Interviewer: The target is the DUF861 domain-containing protein from Aeromicrobium yanjiei.

Target sequence: MWERGGAVMVETLSLSLNENVEWTGGDPVPAERVIDGEPLFSTIRTVEQGAVTAGFWRCTPGRFQASRTGSDEVFTVIRGAGRVIADGSDAVQLAPGVVVVIRSGWSGVWEIDETIEKAFIITASS

Starting minibinder: VNEETGLTPEQEEAFRLIRVGIKLKLQIAIFLLMQGLISEEEFEKKAEPIKKAMEEYEKARAEAAQ

Predicted starting complex, target first:
Amino acid sequence: MWERGGAVMVETLSLSLNENVEWTGGDPVPAERVIDGEPLFSTIRTVEQGAVTAGFWRCTPGRFQASRTGSDEVFTVIRGAGRVIADGSDAVQLAPGVVVVIRSGWSGVWEIDETIEKAFIITASS
Amino acid sequence: VNEETGLTPEQEEAFRLIRVGIKLKLQIAIFLLMQGLISEEEFEKKAEPIKKAMEEYEKARAEAAQ
């Protein structure tokens, strides 16, 4: 048990799956990564402690290149539909309840058909 | 009622929440394994009730769709 005020606290990560998360605004995926559409993403970080970041990510329809360097990610799809396609690999379909691991060194494409919301945990890798 | 699933919109949303909730437990177990905080044996022990919960989820969803 960790106490507040003087020690490192382990905060309970939570998201109400049946409440609207306020997704204000949205940042365009940088144009050099966009393959199709005008995807807009938003991130809400609920935990930032040491090497761990956790939170929620939302991205509207489109196709874009992505890569992961220096960190690993595990995420669960909460809403939406689409796929992730690692370079040279078959697509992994995304739908509510799909759990995906993306390791440092991954590169590939996101194809989003219906706005994706995901709960993620990202850890820095050495 | 969605004719493809046989569920009302309220039923579809409820089942989505249940499925995601079960899978969030799996996400946490995977995270712990990735961090070296649990062994593969401990992971399998955590995964077994999750697998059972998914089986019950599928059964309940199929029954509701009838």

Designer: All structures and binding effects here are model predictions rather than measurements, so experiments might show something different.

Interviewer: Binder K23, in helix 1, lies against target G97 and V99 and hydrogen-bonds to the G97 backbone. Does K23→G make the binder bind better?

Designer: Yes, predicted binding goes up greatly. The G23 backbone hydrogen-bonds to target T76, and binder R19, L26 and Q27 gain packing against target P96, V99 and I121, respectively. Binder V20 loses target L17, and binder F31 loses target T123. Removing the long side chain probably lets the helix settle closer to the target's strands. This variant becomes the parent sequence.

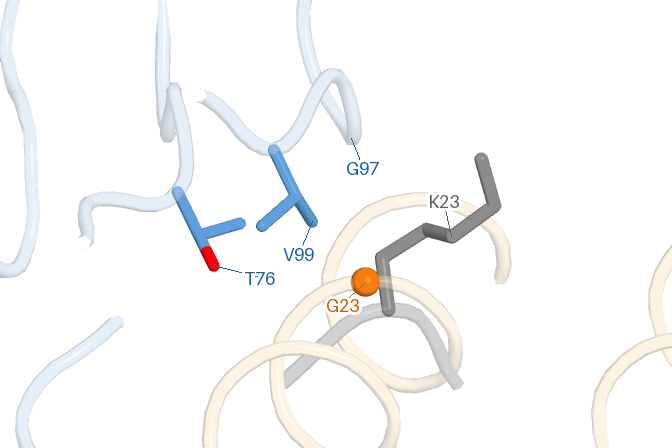
K23→G is shown with the old side chain gray, the new residue orange, and target T76, G97 and V99 blue. Throughout, dashed lines are the polar contacts of just the one model drawn; the text goes by what most predictions agree on, which may be fewer bonds.

Interviewer: Binder R19, a turn earlier, rests on target P96 and hydrogen-bonds to its backbone. True or false: the R19→Y variant binds less tightly than the parent sequence.

Designer: True, it is predicted to bind far less tightly. Tyrosine only grazes target P96 and G97. Its rigid ring apparently cannot reproduce the backbone bond that flexible arginine makes.

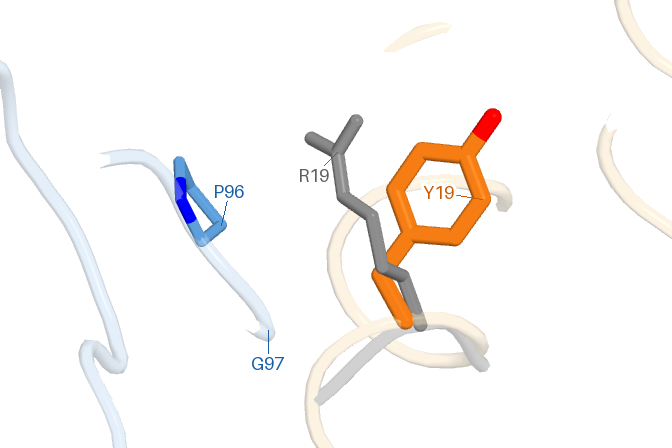
R19→Y is shown with target P96 and G97.

Interviewer: Further along helix 1, binder Q27 hydrogen-bonds to target T76 and the backbones of V74 and A119, and touches V74, F75 and I121. Binder M34 lies against target D72, V101 and R103. True or false: Q27→T + M34→H would outperform the parent sequence.

Designer: False, it is expected to underperform badly. T27 keeps target V74, I121 and T76 but loses F75 and the backbone bonds. H34 touches and hydrogen-bonds to target R103 alone. Threonine may be too short to reach the backbone, though either edit could be responsible.

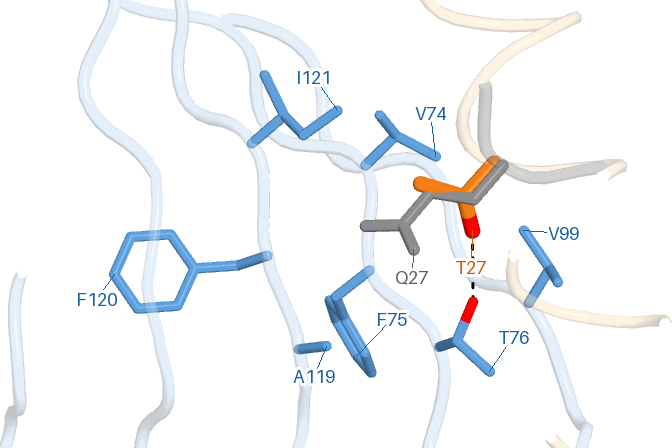
Q27→T is shown with target V74, F75, T76, V99, A119, F120 and I121.

Interviewer: Binder R16, in helix 1, hydrogen-bonds to the target's I78 backbone and leans on P96 and the like-charged R79. Is the binder worse after R16→W + M34→Q, which also replaces the methionine beside target D72, V101 and R103?

Designer: Yes, predicted binding is much worse, and the binder cannot be placed reliably on the target. Bulky tryptophan may fit poorly, but there are no dependable contacts to explain the loss or separate the edits.

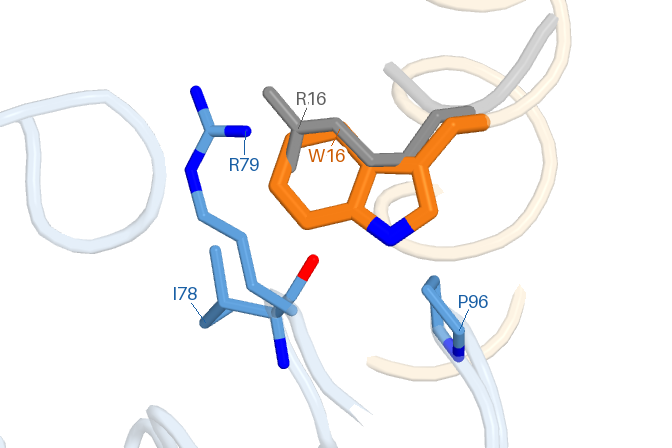
R16→W is laid onto the parent's pose beside target I78, R79 and P96.

Interviewer: Binder E13, early in helix 1, forms a salt bridge with target R79. How would you characterise the effect of E13→P?

Designer: Unfavourable: modelled binding suffers. Proline makes no lasting target contact, and binder R16 loses its bond to target I78 and its packing on R79. The glutamate may help two positive arginines sit together, and proline may also disturb the helix.

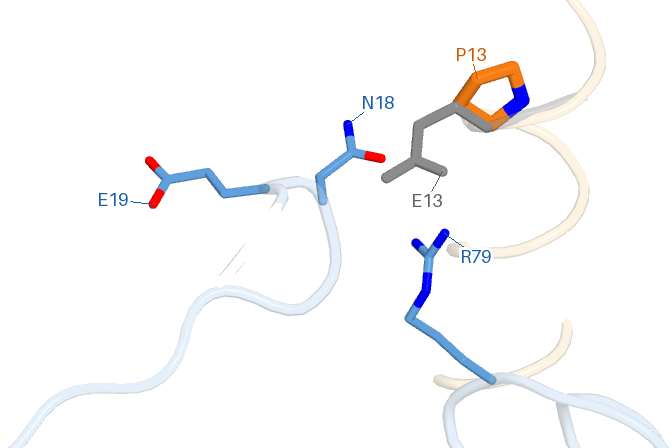
E13→P is shown with target N18, E19 and R79.

Interviewer: Back to binder Q27, with its bonds to target V74, A119 and T76 and its packing nearby. Does Q27→S improve binding?

Designer: No, it is predicted to bind worse. Serine keeps only the hydrogen bond to target T76. Binder R19 and F31 pick up target G97 and T123, without making up the difference. Polarity alone seems insufficient, since glutamine also has the length to bring its amide to the target backbone.

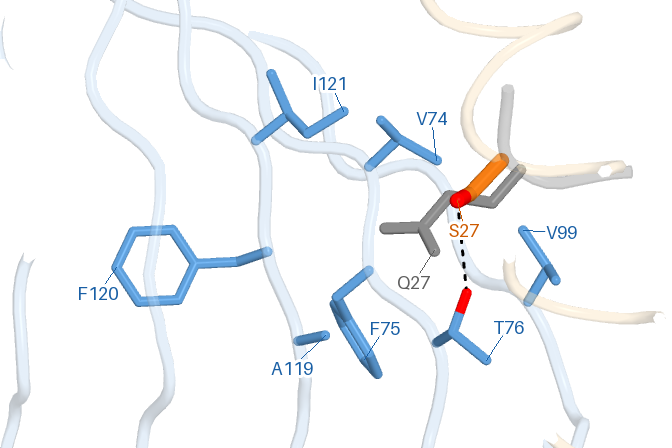
Q27→S is shown with target V74, F75, T76, V99, A119, F120 and I121.

Interviewer: R16→K replaces the binder arginine that contacts target I78, R79 and P96. True or false: this variant binds less tightly than the parent sequence.

Designer: True, computed binding is weaker. Lysine touches only target P96, and the salt bridge from binder E13 to target R79 disappears. The charge is unchanged, so arginine's flat, hydrogen-bonding guanidinium group is probably what counts.

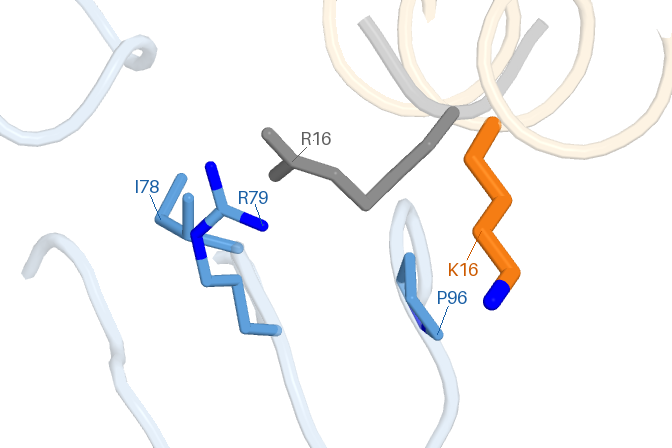
R16→K is shown with target I78, R79 and P96.

Interviewer: In helix 1, binder L17 touches the target's own L17, and the binder's G23 backbone bonds to target T76. True or false: L17→F + G23→Y would outperform the parent sequence.

Designer: False, it is predicted to fall far short, with no trustworthy bound arrangement. A ring at binder position 23 plausibly blocks the close approach that glycine allows, although the phenylalanine could contribute too.

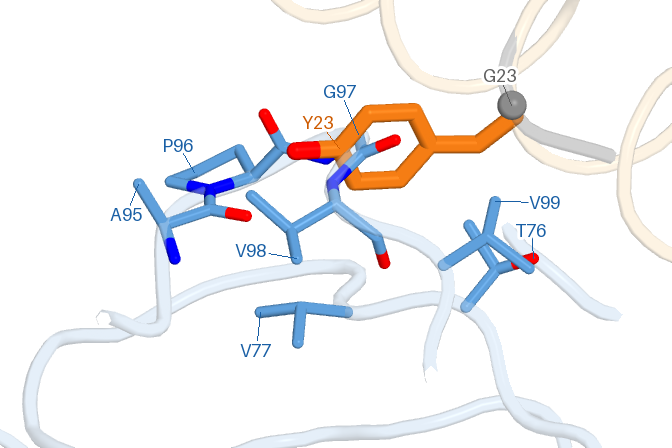
G23→Y is laid onto the parent's pose beside target T76, V77 and A95 through V99.

Interviewer: Binder E13 pairs with target R79, while binder Q27 bonds to target V74, T76 and A119. Is the binder worse after E13→A + Q27→Y?

Designer: Yes, much worse in the prediction, and its position on the target becomes uncertain. Alanine cannot form a salt bridge, and tyrosine may crowd the space that glutamine fills. Their shares of the loss are unknown.

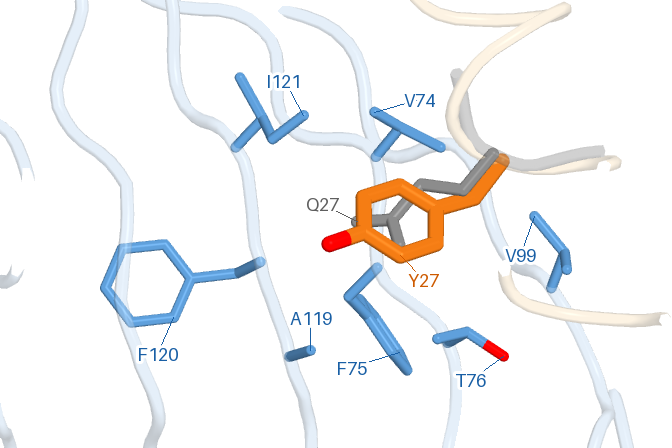
Q27→Y is shown with target V74, F75, T76, V99, A119, F120 and I121.

Interviewer: Binder V20, in helix 1, nestles against target I78 and P96. Characterise the effect of V20→Y.

Designer: Strongly unfavourable: predicted binding drops sharply. Tyrosine keeps target I78 but trades P96 for T76. Binder L24 loses its own contact with target T76, while binder M34 gains target V74. The ring is probably too large for this spot and displaces its neighbour.

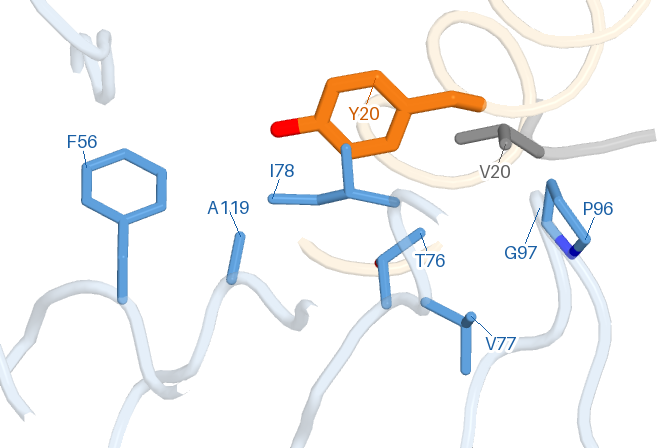
V20→Y is shown with target F56, T76, V77, I78, P96, G97 and A119.

Interviewer: On the same helix, binder L24 touches target T76, and binder I30 touches target V74. Does L24→M + I30→A strengthen binding?

Designer: No, modelled binding is far weaker. Methionine still reaches target T76, but alanine hardly meets V74. Binder G23 loses its bond to target T76, and binder Q27 loses target I121. The helix may sit differently, though neither edit can be singled out.

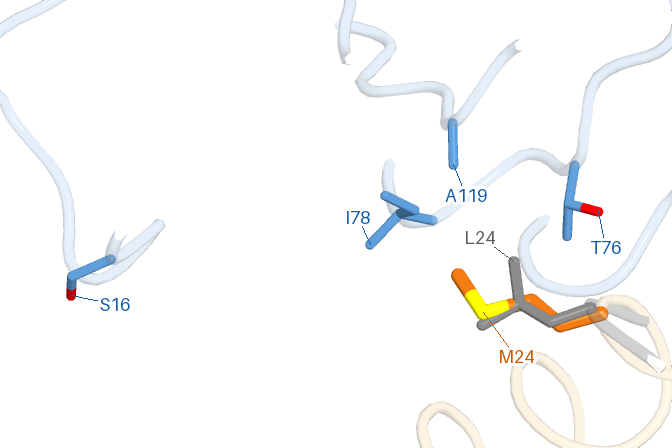
L24→M is shown with target S16, T76, I78 and A119.

Interviewer: Binder R19 bonds to the target's P96 backbone, and binder I30 rests on target V74. True or false: the R19→F + I30→N variant binds less tightly than the parent sequence.

Designer: True, it is expected to bind much less tightly, and no reliable pose emerges. Phenylalanine's side chain cannot donate that hydrogen bond, and polar asparagine is a poor partner for valine. Either change might explain the result.

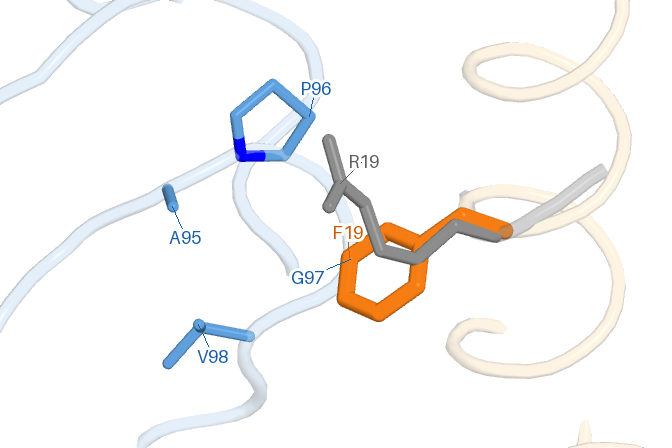
R19→F is laid onto the parent's pose beside target A95, P96, G97 and V98.

Interviewer: Binder R16 contacts target I78, R79 and P96, and binder R19 also holds P96. True or false: R16→L + R19→P would outperform the parent sequence.

Designer: False, it is predicted to underperform. Leucine touches only target P96, and proline just brushes P96 and G97. Losing the arginines' bonds to the target backbone is a likely cause. The contacts don't explain why this costs less than R19→Y alone.

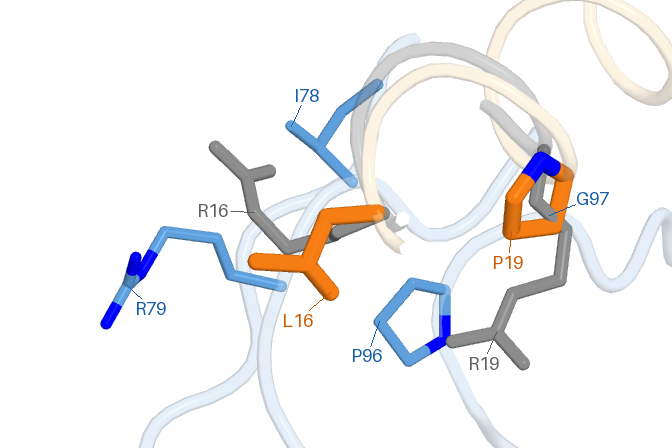
R16→L + R19→P is shown with target I78, R79, P96 and G97.

Interviewer: Binder L17 lies against target L17, while binder K46, in helix 2, has no persistent target contact. Is the binder worse after L17→K + K46→L?

Designer: No, it is predicted to bind better. K17 rests against target N18, L46 makes no lasting contact, and binder R19 shifts its packing and backbone bond from target P96 to G97. Lysine may suit the polar loop residue, or leucine may steady the binder's fold, so neither gets sole credit. Both edits join K23→G in the parent sequence.

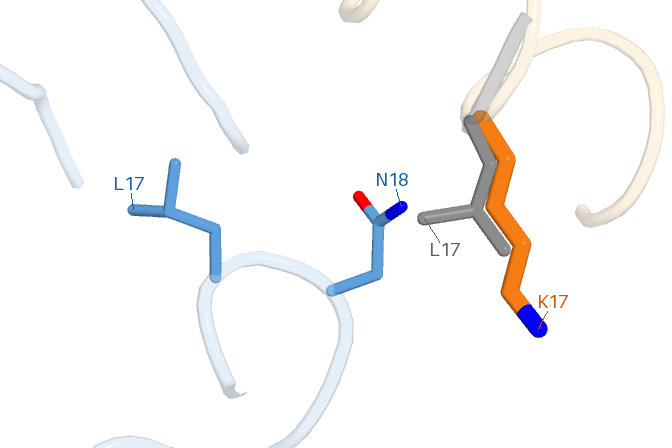
Binder L17→K is shown with target L17 and N18.

Interviewer: In this parent sequence, binder L24 touches target L17 and T76. Characterise the effect of L24→R.

Designer: Neutral: computed binding is about the same. Arginine keeps those contacts, reaches target A119 and hydrogen-bonds to the target's S16 backbone. Binder R16 gains a salt bridge with target E19, while binder Q35 loses packing on target T123. The cost of partly burying a charge may cancel the gains. The parent sequence keeps leucine.

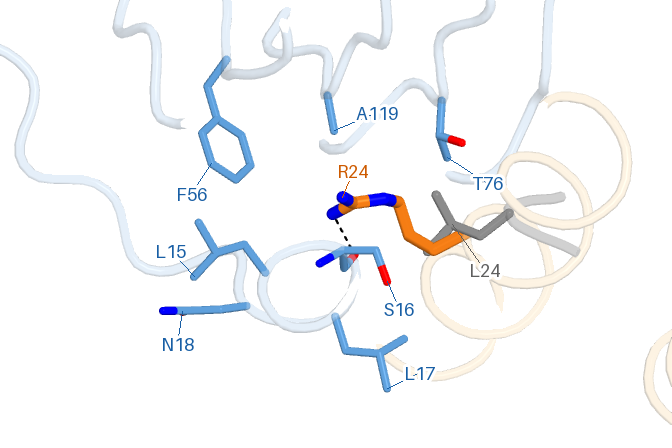
L24→R is shown with target L15, S16, L17, N18, F56, T76 and A119.

Interviewer: Binder R16 still bonds to the target's I78 backbone and lies against R79 and P96. Does R16→Q make it bind better?

Designer: No, predicted binding goes down. Glutamine keeps only target P96. Binder E13 loses its salt bridge to target R79, and binder R19 its bond to target G97. As with lysine, the loss spreads, suggesting that arginine organises this patch despite the like charge nearby.

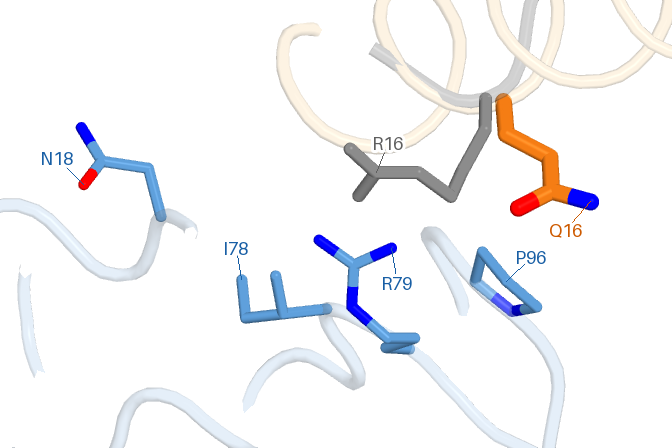
R16→Q is shown with target N18, I78, R79 and P96.

Interviewer: Binder E44, in helix 2, makes no stable contact with the target. True or false: the E44→K variant binds less tightly than the parent sequence.

Designer: False, modelled binding is roughly equal. Lysine finds no steady partner on the target either, so the charge reversal is probably too distant to matter. The edit is not carried forward.

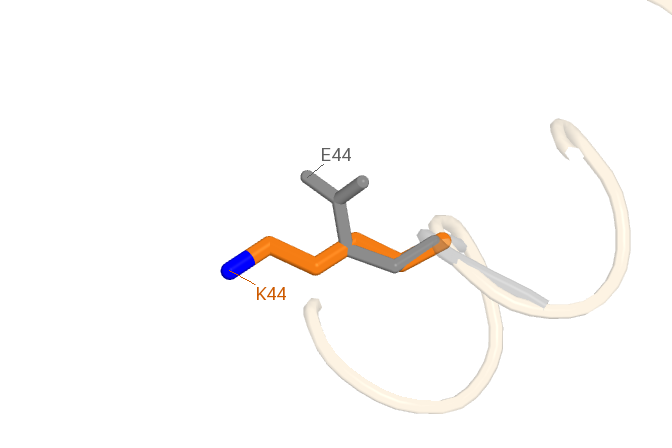
E44→K is shown with no target residue near enough to draw.

Interviewer: Binder M34 now sits against target D72 and V101. True or false: M34→E would outperform the parent sequence.

Designer: False, it is expected to underperform. Glutamate forms a salt bridge with target R103, and binder I30 picks up target V101, but methionine's packing is gone. The new charge pair probably doesn't repay that loss, particularly with the target's negative D72 nearby.

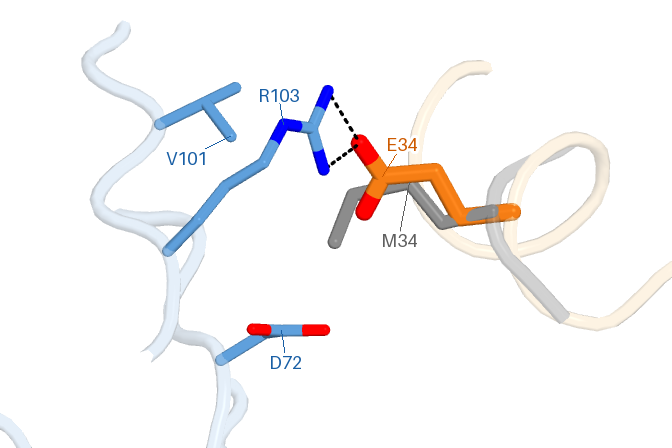
M34→E is shown with target D72, V101 and R103.

Interviewer: Which design comes out best overall?

Designer: The one carrying L17→K + K23→G + K46→L. It is predicted to bind far better than the starting design, with a confidently modelled interface.

Final sequence: VNEETGLTPEQEEAFRKIRVGIGLKLQIAIFLLMQGLISEEEFEKLAEPIKKAMEEYEKARAEAAQ

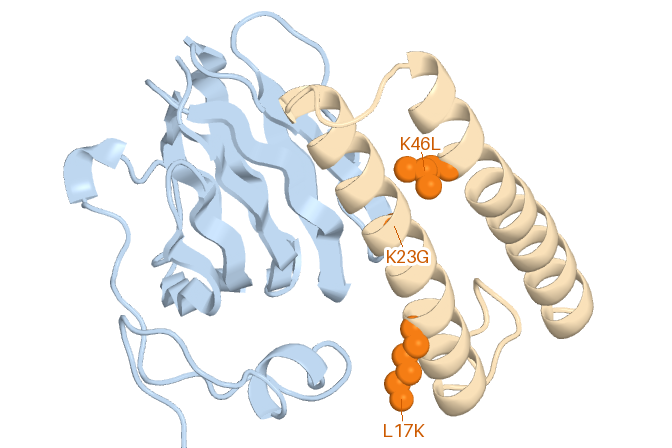
The whole final complex is shown with the target pale blue, the binder pale orange, and side chains that differ from the start as orange spheres.

Interviewer: What does this target want from a binder?

Designer: The predictions favour a helix lying close against the target's strands. At its centre, they favour glycine at binder position 23, with its backbone bonded to target T76, and glutamine at 27, long enough to reach the backbones of target V74 and A119.

Toward one end, they favour a polar network. Binder E13 pairs with target R79, and binder R16 and R19 bond to the target backbone at I78 and G97. Lysine at binder position 17 is favoured together with leucine at 46, though their separate effects are unknown.

Around the centre, they favour moderately sized hydrophobic side chains: binder V20 on target I78 and P96, binder M34 on target D72 and V101, and probably binder I30 on target V74, which changes only in paired edits. Binder L26, F31 and Q35 also contact the target but are never varied. Position 24 accepts leucine or arginine, and position 44 accepts glutamate or lysine.

The predictions argue against tyrosine at binder positions 19 and 20, proline at 13, shorter side chains at 16 and 27, and bulk at 23. Rings at 16 and 27 also look risky, though only in paired edits. Nor do they favour trading methionine's packing at 34 for a salt bridge.